# Changing a minibinder against maleylpyruvate isomerase

The target is bacterial maleylpyruvate isomerase.

Target sequence: MTGQDDSGRAALRARQGAGARYDAEAAPHADLLLARRGTAYFARKLNELDDRELDAPSLQEGWTRRRLVARVSLQARGLAIALKALREPLILEEAEWRPDLALAATLPARALRHLFVHSAKHLDVEWRDLPGEGWDGPRIRLDGAEVAPRQTPRLRAIAVWHASVDLGNGGRWRDVPEECRI

Starting minibinder: MARRLTADEAGRALREIYRAAREAAGDDDSFSPATRRRLYRALVRLVLRVGDDDTDALYDFLDSLDDDDPLGFQFKQVFDLAAEAAVREKLARR

Modelled complex:
């Protein structure tokens, strides 16, 4: 099993570039698919907006589109850091990683878009690097709550699918997978 | 009162910061804690010297880095944190 996974990852990477690894057999494959599809859907909706349109209100009352992008980006970064910490000590202190949503929402548009793309990729790498026993291993702490690593793909999926609608540029609640309509 | 960098100067400075960090890492697949801290500080100082209209030179370089290269990937991570810190410092000056 592991040998086939390594071989398949190498082949996929050669054709598709960075981040082309297969998940561990024990990983929650259905939820990972929901999260990855939702991330791609959100990315497409975000790419349809020009930089000035990011300052417009979202469908979430009191939130700009810019703030939504910051929120989903900081979630990915926080999850990625917490998952990596299960395997390796944190390199920077917590204050350097601590999310600041209001601040992130003020980044220049190019910086904010880069933050989204890189944080989403970072989370995906940490999911692919998580060994099978890690999916049911120690819980991580995110935003004052403890969550199992196995729960993180569904949490991500819900966040990005909801945000895709809340951006307010054509995402429909009907398009959100039933598993994420909560 | 540090002088504002042109786009070309900013791009060269960023490439030099990256080159120096890679030399410090040697054959490692990650930056040491000391190197990450030095990177973070250097990147904050760099971003503060670059006008918002000139940031394309920085992000063009970051986009050129191979995501399969763990040092390049980690460099982008530190850069995002530094960009946030630079905005924080600009706001504190008000």
């Amino acid at each position: 099993m592991t040998g086939q996974d390594d071989s398949g990852r190498a082949a996929l990477r050669a054709r598709q570039g960075a981040g082309a690894r297969y998940d561990a057999e024990a990983a929650p494959h259905a939820d990972l698919l929901l999260a990855r599809r939702g991330t791609a859907y959100f990315a497409r909706k975000l790419n349809e907006l020009d930089d000035r349109e990011l300052d417009a209100p979202s469908l979430q009352e009191g939130w700009t589109r810019r703030r939504l992008v910051a929120r989903v980006s900081l979630q990915a970064r926080g999850l990625a850091i917490a998952l990596k910490a299960l395997r390796e000590p944190l390199i920077l202190e917590e204050a350097e990683w601590r999310p600041d949503l209001a601040l992130a929402a003020t980044l220049p548009a190019r910086a904010l878009r880069h933050l989204f793309v890189h944080s989403a990729k970072h989370l995906d790498v940490e999911w692919r690097d998580l060994p099978g026993e890690g999916w049911d291993g120690p819980r991580i702490r995110l935003d004052g709550a403890e969550v199992a690593p196995r729960q993180t793909p569904r949490l991500r999926a819900i966040a990005v699918w909801h945000a895709s609608v809340d951006l307010g540029n054509g995402g429909r609640w009907r398009d959100v997978p039933e598993e994420c309509r909560i | 009162m540090a002088r504002r960098l042109t786009a070309d100067e900013a791009g060269r400075a960023l490439r030099e910061i990256y080159r120096a960090a890679r030399e410090a890492a040697g054959d490692d697949d990650s930056f040491s804690p000391a190197t990450r801290r030095r990177l973070y500080r250097a990147l904050v100082r760099l971003v503060l010297r670059v006008g918002d209209d000139d940031t394309d030179a920085l992000y063009d370089f970051l986009d050129s880095l191979d995501d399969d290269d763990p040092l390049g990937f980690q460099f982008k991570q530190v850069f995002d944190l530094a960009a946030e810190a630079a905005v924080r410092e600009k706001l504190a000056r008000r």

Each effect reported here reflects how a structure prediction model rated the interface, so structures and outcomes alike were computed rather than measured.

## Tyrosine in place of Ser32, arginine in place of Lys76

The first candidate left computed binding about level with the starting design, which remained the incumbent. Binder position 32, in a loop, made no lasting target contact with either side chain. On helix 4, arginine lay against the target's His114 and His118 as lysine had, but brought its positive charge near target Lys121. Elsewhere, binder Asp67 gained a salt bridge to that lysine, while binder Arg88 lost one to target Asp100.

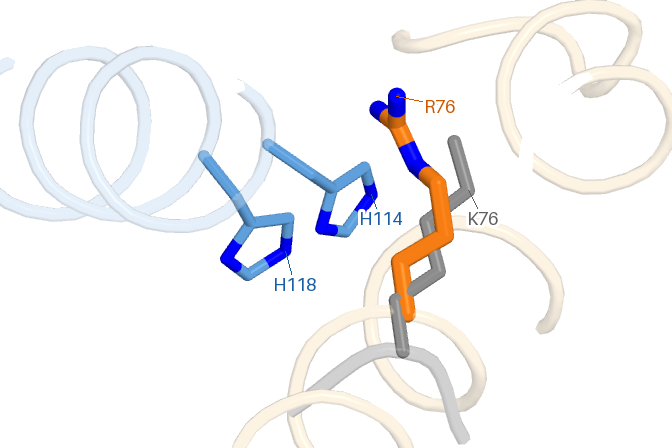
Arginine (orange) in place of Lys76 (gray), with target His114 and His118 (blue). Each close-up shows one of several predicted models, with close polar atoms joined by dashes; the description keeps to bonds found in a majority of the models.

## Phenylalanine in place of Tyr59

This change on helix 3 was predicted to destabilize the complex greatly. Phenylalanine is tyrosine without the hydroxyl, and both rings rested on the target's Arg110, Ala111 and His114. The contacts did not explain the loss.

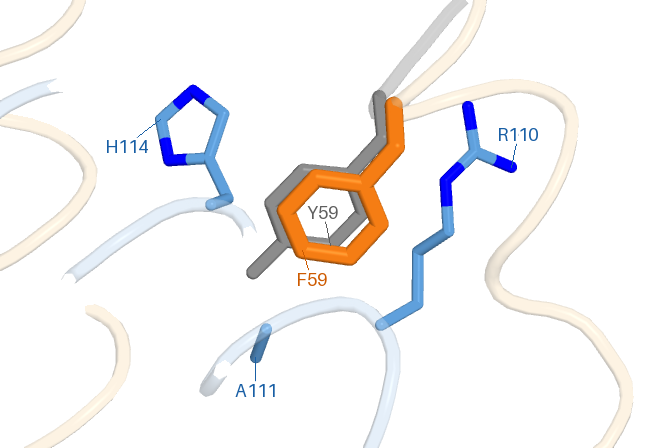
Phenylalanine in place of Tyr59, with target Arg110, Ala111 and His114.

## Leucine in place of Tyr59, methionine in place of Phe73

Computed binding went down with this pair. Leucine kept tyrosine's target neighbors. On helix 4, Phe73 had touched the target's His118, Lys121 and His122, with a backbone hydrogen bond to His118, whereas methionine reached only Lys121 and His122. The binder also shifted, and its Lys76 left target His114. Either change could have been responsible.

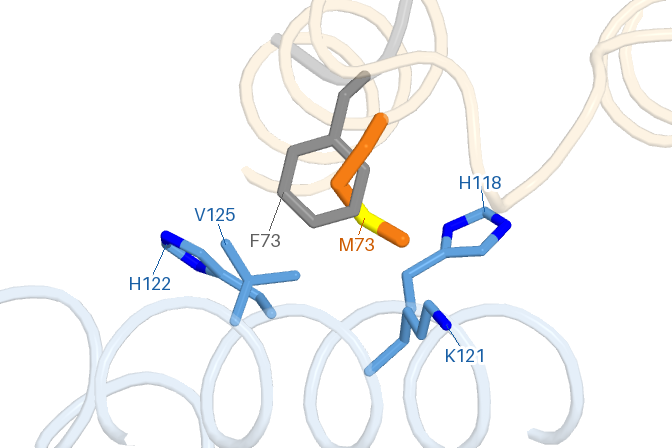
Methionine in place of Phe73, with target His118, Lys121, His122 and Val125.

## Tryptophan in place of Glu84

Here computed binding fell sharply. Glu84, on helix 4, had formed a salt bridge with the target's Arg77 and touched its Leu107. Tryptophan instead met target Leu74, Asp100, Leu103 and Ala104, while binder Arg88 lost its bridge to Asp100. The new packing apparently could not make up for the lost charge pairs.

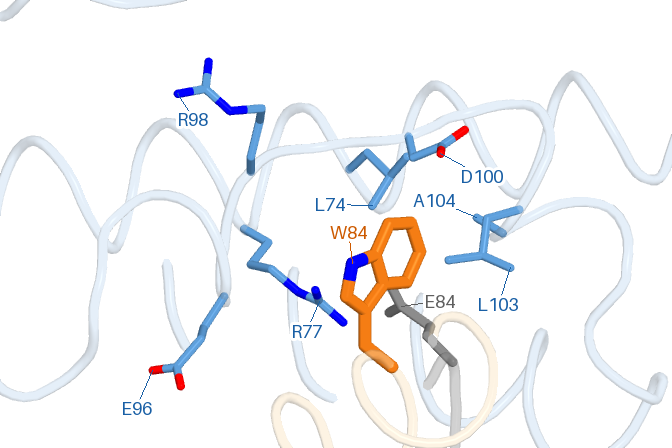
Tryptophan in place of Glu84, with target residues including Leu74, Arg77, Asp100 and Leu103.

## Lysine in place of Tyr59, threonine in place of Val87

Together these were predicted to destabilize the complex severely. The binder could not be placed reliably, so its new contacts were unknown. Lysine may have been repelled by the target's Arg110, and threonine added a polar group where valine, on helix 4, had met target Leu103 and Leu107. Neither change was tested alone.

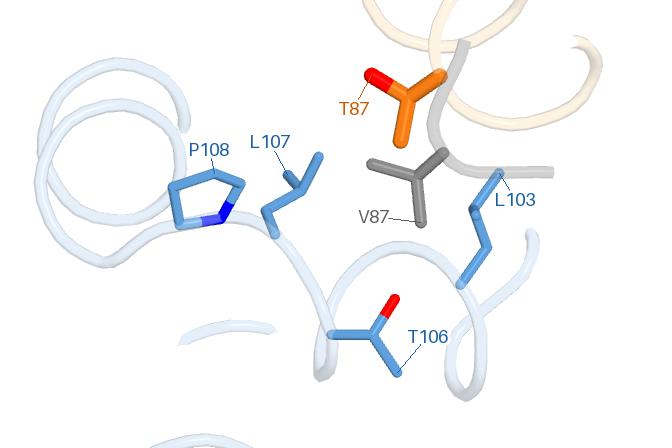
Threonine in place of Val87, with target Leu103, Thr106, Leu107 and Pro108.

## Valine in place of Leu81

This candidate made little difference to predicted stability. Leucine, on helix 4, had leaned on the target's Glu96, and valine touched Leu92 and Trp97 as well. Meanwhile, binder Lys76 lost touch with target His114. The smaller hydrophobic residue seemed tolerated, but the incumbent stayed.

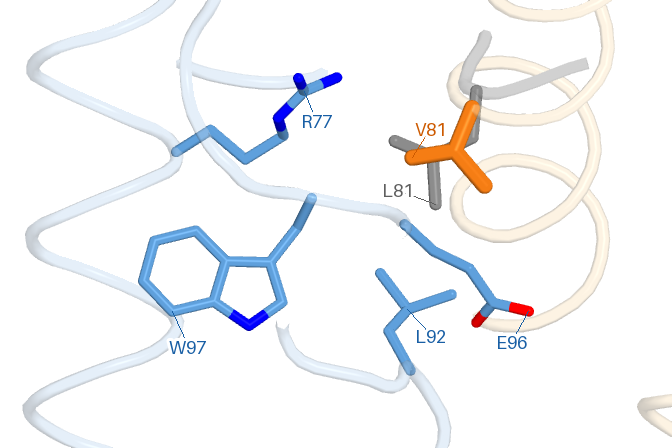
Valine in place of Leu81, with target Arg77, Leu92, Glu96 and Trp97.

## Leucine in place of Tyr59, phenylalanine in place of Gln77

Computed binding held roughly steady. Leucine touched the target's Arg110 and His114 but missed Ala111. On helix 4, phenylalanine traded glutamine's hydrogen bond to target His122 for packing against that residue and target Arg77 and Ile81. As the binder shifted, its Asp80 lost a hydrogen bond to target His114, and its Arg36 paired with target Glu88. Gains and losses may have canceled.

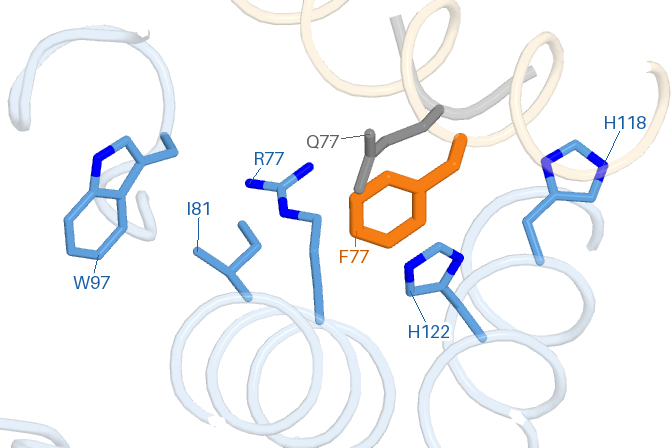
Phenylalanine in place of Gln77, with target residues including Arg77, Ile81 and His122.

## Tyrosine in place of Arg88

A large drop in computed binding followed this change on helix 4. Tyrosine kept arginine's contact with the target's Leu103 but could not form its salt bridge to Asp100. The binder moved, separating its Val87 from target Leu103 and bringing its Arg36 near the like-charged target Lys84. The first candidate had lost the same bridge without penalty, so the ring's disturbance of the pose seemed the likelier cause.

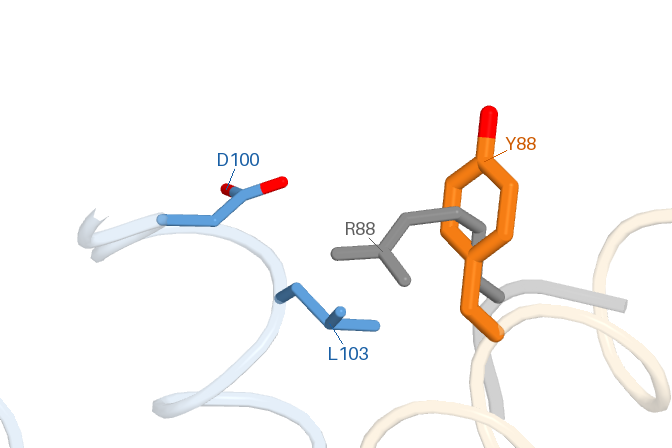
Tyrosine in place of Arg88, with target Asp100 and Leu103.

## Tryptophan in place of Tyr59, threonine in place of Phe73

The complex was predicted to be about as stable as before. Tryptophan covered the same target patch as tyrosine, while threonine retained only target His122 from phenylalanine's partners. The pose changed, and binder Asp80 lost its hydrogen bond to target His114. On helix 2, binder Arg36, Arg37 and Tyr40 gained contacts with target Glu88, Ile91 and Leu92, respectively, perhaps compensating.

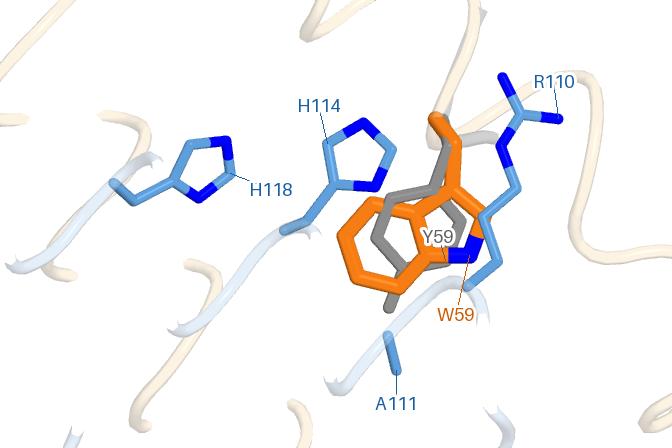
Tryptophan in place of Tyr59, with target Arg110, Ala111, His114 and His118.

## Alanine in place of Gly11, glycine in place of Asp68

Computed binding went up, and this candidate became the incumbent, carrying both changes forward. Neither position held a steady target contact before or after. Alanine generally favors helices and may have firmed up helix 1, while glycine may have let the loop at 68 settle differently. Neighboring binder Asp67 gained a salt bridge to target Lys121, though that had also appeared in the first candidate without benefit. Neither change could be credited alone.

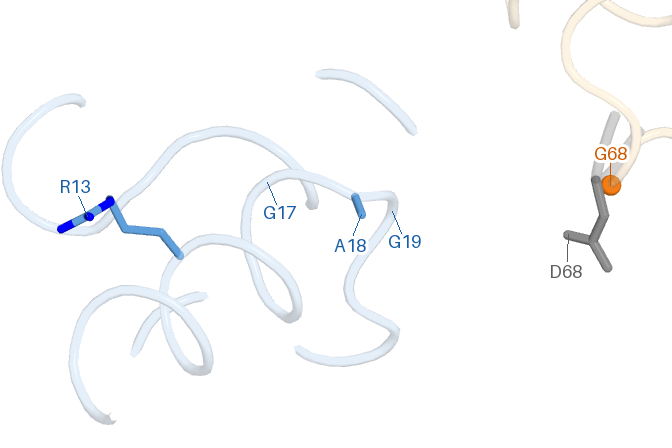
Glycine in place of Asp68, with target Arg13, Gly17, Ala18 and Gly19.

## Glycine in place of Gln77

This change was predicted to stabilize the complex, and it was kept in the new incumbent. In the preceding incumbent, Gln77 had made a backbone hydrogen bond to the target's His118, which glycine preserved. Binder Arg37 gained a salt bridge to target Glu93, while binder Asp67 lost some packing against target Lys121. Glycine usually costs helix stability, but removing the side chain may have let the surfaces fit together better.

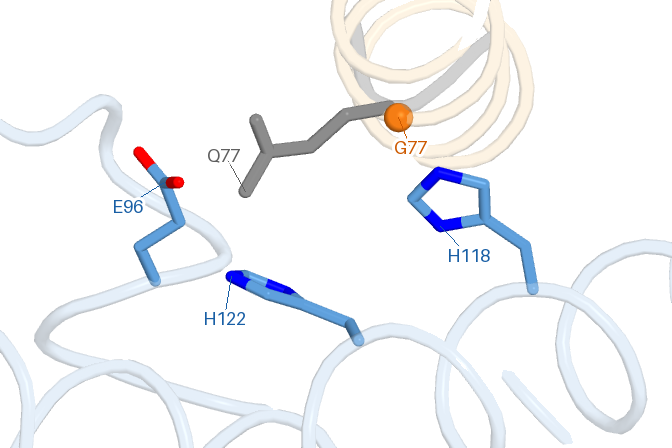
Glycine in place of Gln77, with target Glu96, His118 and His122.

## Glutamate in place of Asp56

Lengthening this acid on helix 3 left computed binding essentially unchanged, and the incumbent stood. Glutamate kept the salt bridge to the target's Arg110 and added packing against it, suggesting that either length could supply the charge.

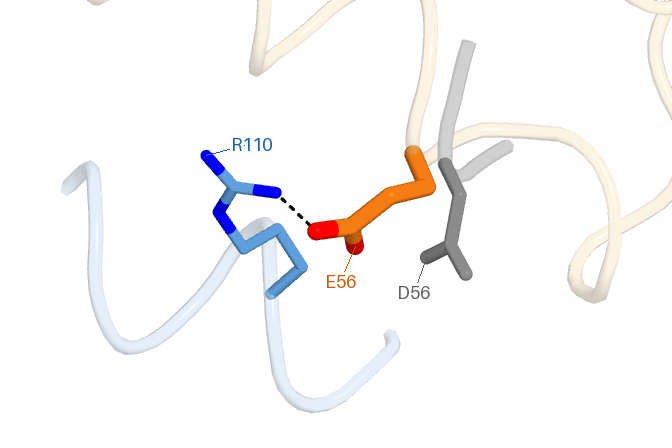
Glutamate in place of Asp56, with target Arg110.

## Isoleucine in place of Asp29

No clear change in predicted stability resulted. Neither residue at this binder loop position had a lasting target contact, so the added hydrophobic surface apparently found no partner.

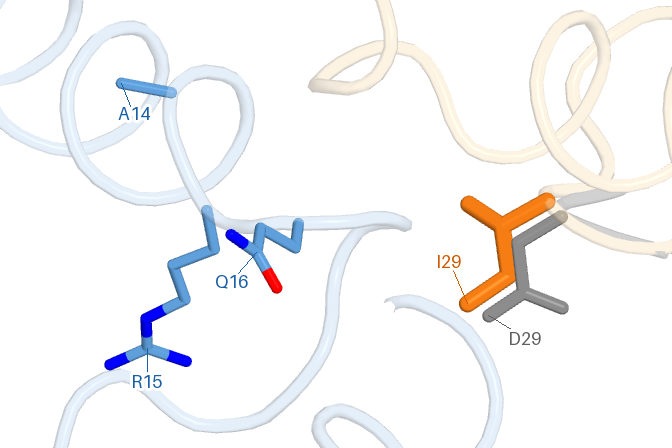
Isoleucine in place of Asp29, with target Ala14, Arg15 and Gln16.

## Asparagine in place of Arg88

Computed binding stayed close to the incumbent's. Like tyrosine earlier, asparagine lost the salt bridge to the target's Asp100 and still touched its Leu103, but this time the binder stayed put. That suggested the bridge was dispensable and the bulky ring had been the problem, although the incumbent had also changed in between.

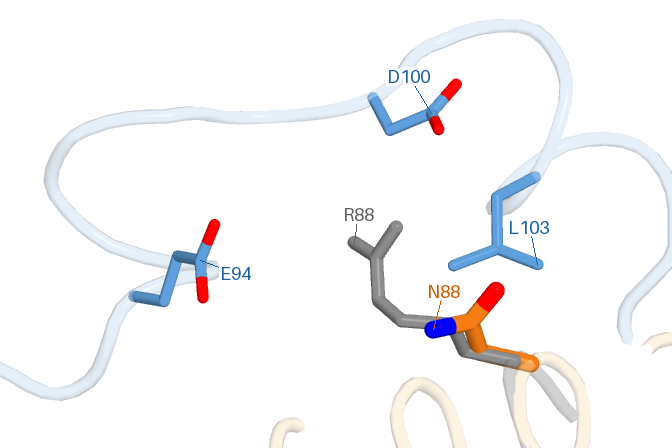
Asparagine in place of Arg88, with target Glu94, Asp100 and Leu103.

## Asparagine in place of Gly68

This candidate was predicted to be about as stable as the incumbent, which kept its glycine. Glycine had only grazed the target's Gln16, and asparagine made no steady contact. Any benefit from replacing the original aspartate therefore seemed not to require glycine specifically.

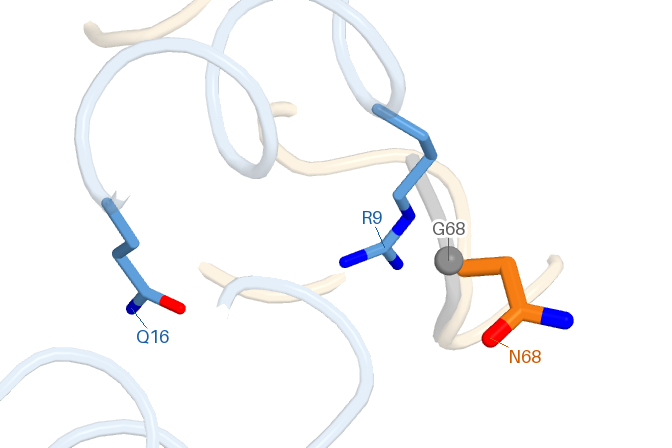
Asparagine in place of Gly68, with target Arg9 and Gln16.

## Asparagine in place of Ala83

The effect on computed binding was negligible. Alanine, on helix 4, had brushed the target's Leu107, and asparagine brushed Ala111 too. Binder Arg36 and Arg37 lost their salt bridges to target Glu96 and Glu93, respectively, hinting that those pairs were not essential.

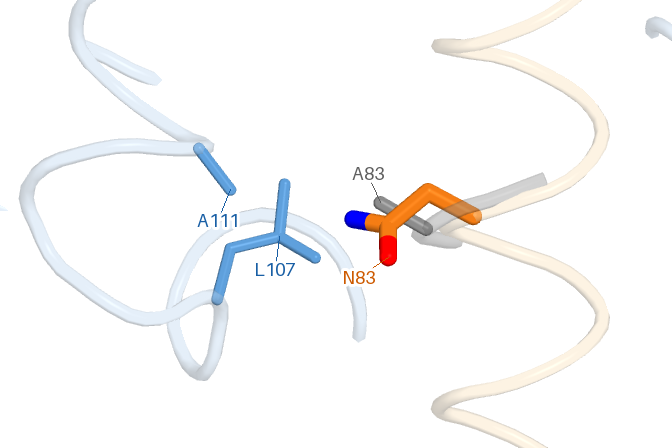
Asparagine in place of Ala83, with target Leu107 and Ala111.

## Phenylalanine in place of Tyr59, alongside Ala11, Gly68 and Gly77

On this incumbent, the change left computed binding about where it was and was not kept. Both rings again rested on the target's Arg110, Ala111 and His114. The earlier steep loss thus appeared to depend on the rest of the binder, for reasons the contacts did not reveal.

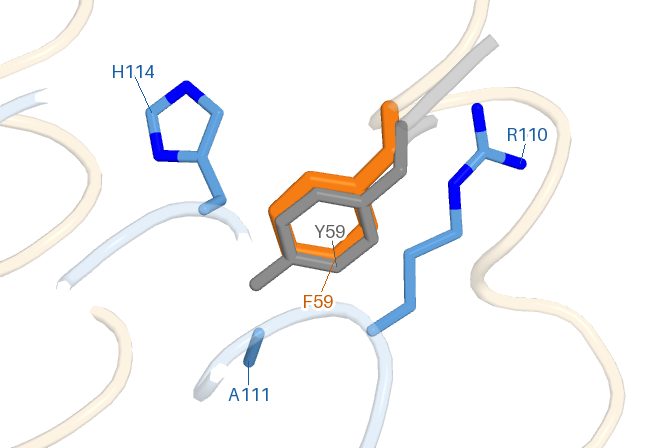
Phenylalanine in place of Tyr59, with target Arg110, Ala111 and His114.

## The best design

The best design carried alanine in place of Gly11, glycine in place of Asp68 and glycine in place of Gln77. Its interface was confidently modelled, and its computed binding was far above that of the starting design.

Final sequence: MARRLTADEAARALREIYRAAREAAGDDDSFSPATRRRLYRALVRLVLRVGDDDTDALYDFLDSLDDGDPLGFQFKGVFDLAAEAAVREKLARR

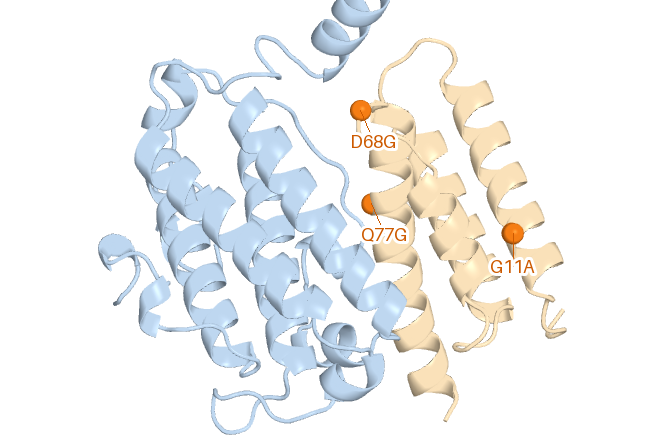
The whole final complex, with the target pale blue, the binder pale orange and side chains that differ from the start as orange spheres.

## What this target wants from a binder

The predictions favored acids facing the target's basic residues: binder Asp56, Asp60 and Asp63 around Arg110, Asp67 by Lys121, and Glu84 against Arg77. Glutamate served equally at 56, but tryptophan at 84 was among the costliest changes.

Between these charges, binder Tyr59 covered target Arg110, Ala111 and His114, while binder Phe73, Lys76 and Asp80 supplied aromatic packing, a long side chain and a hydrogen bond along target His114, His118 and His122. Tyrosine was the safest choice at 59, since other hydrophobic residues were tolerated only in some combinations. Glycine was favored over glutamine at 77. Leucine or valine suited 81, and binder Val87 gave target Leu103 and Leu107 a hydrophobic partner.

The models argued against tyrosine at binder position 88, where arginine or asparagine fit, and against combining lysine at 59 with threonine at 87. Overall, they favored keeping the charge pairs and central packing while making small changes around them, including at positions with little direct target contact.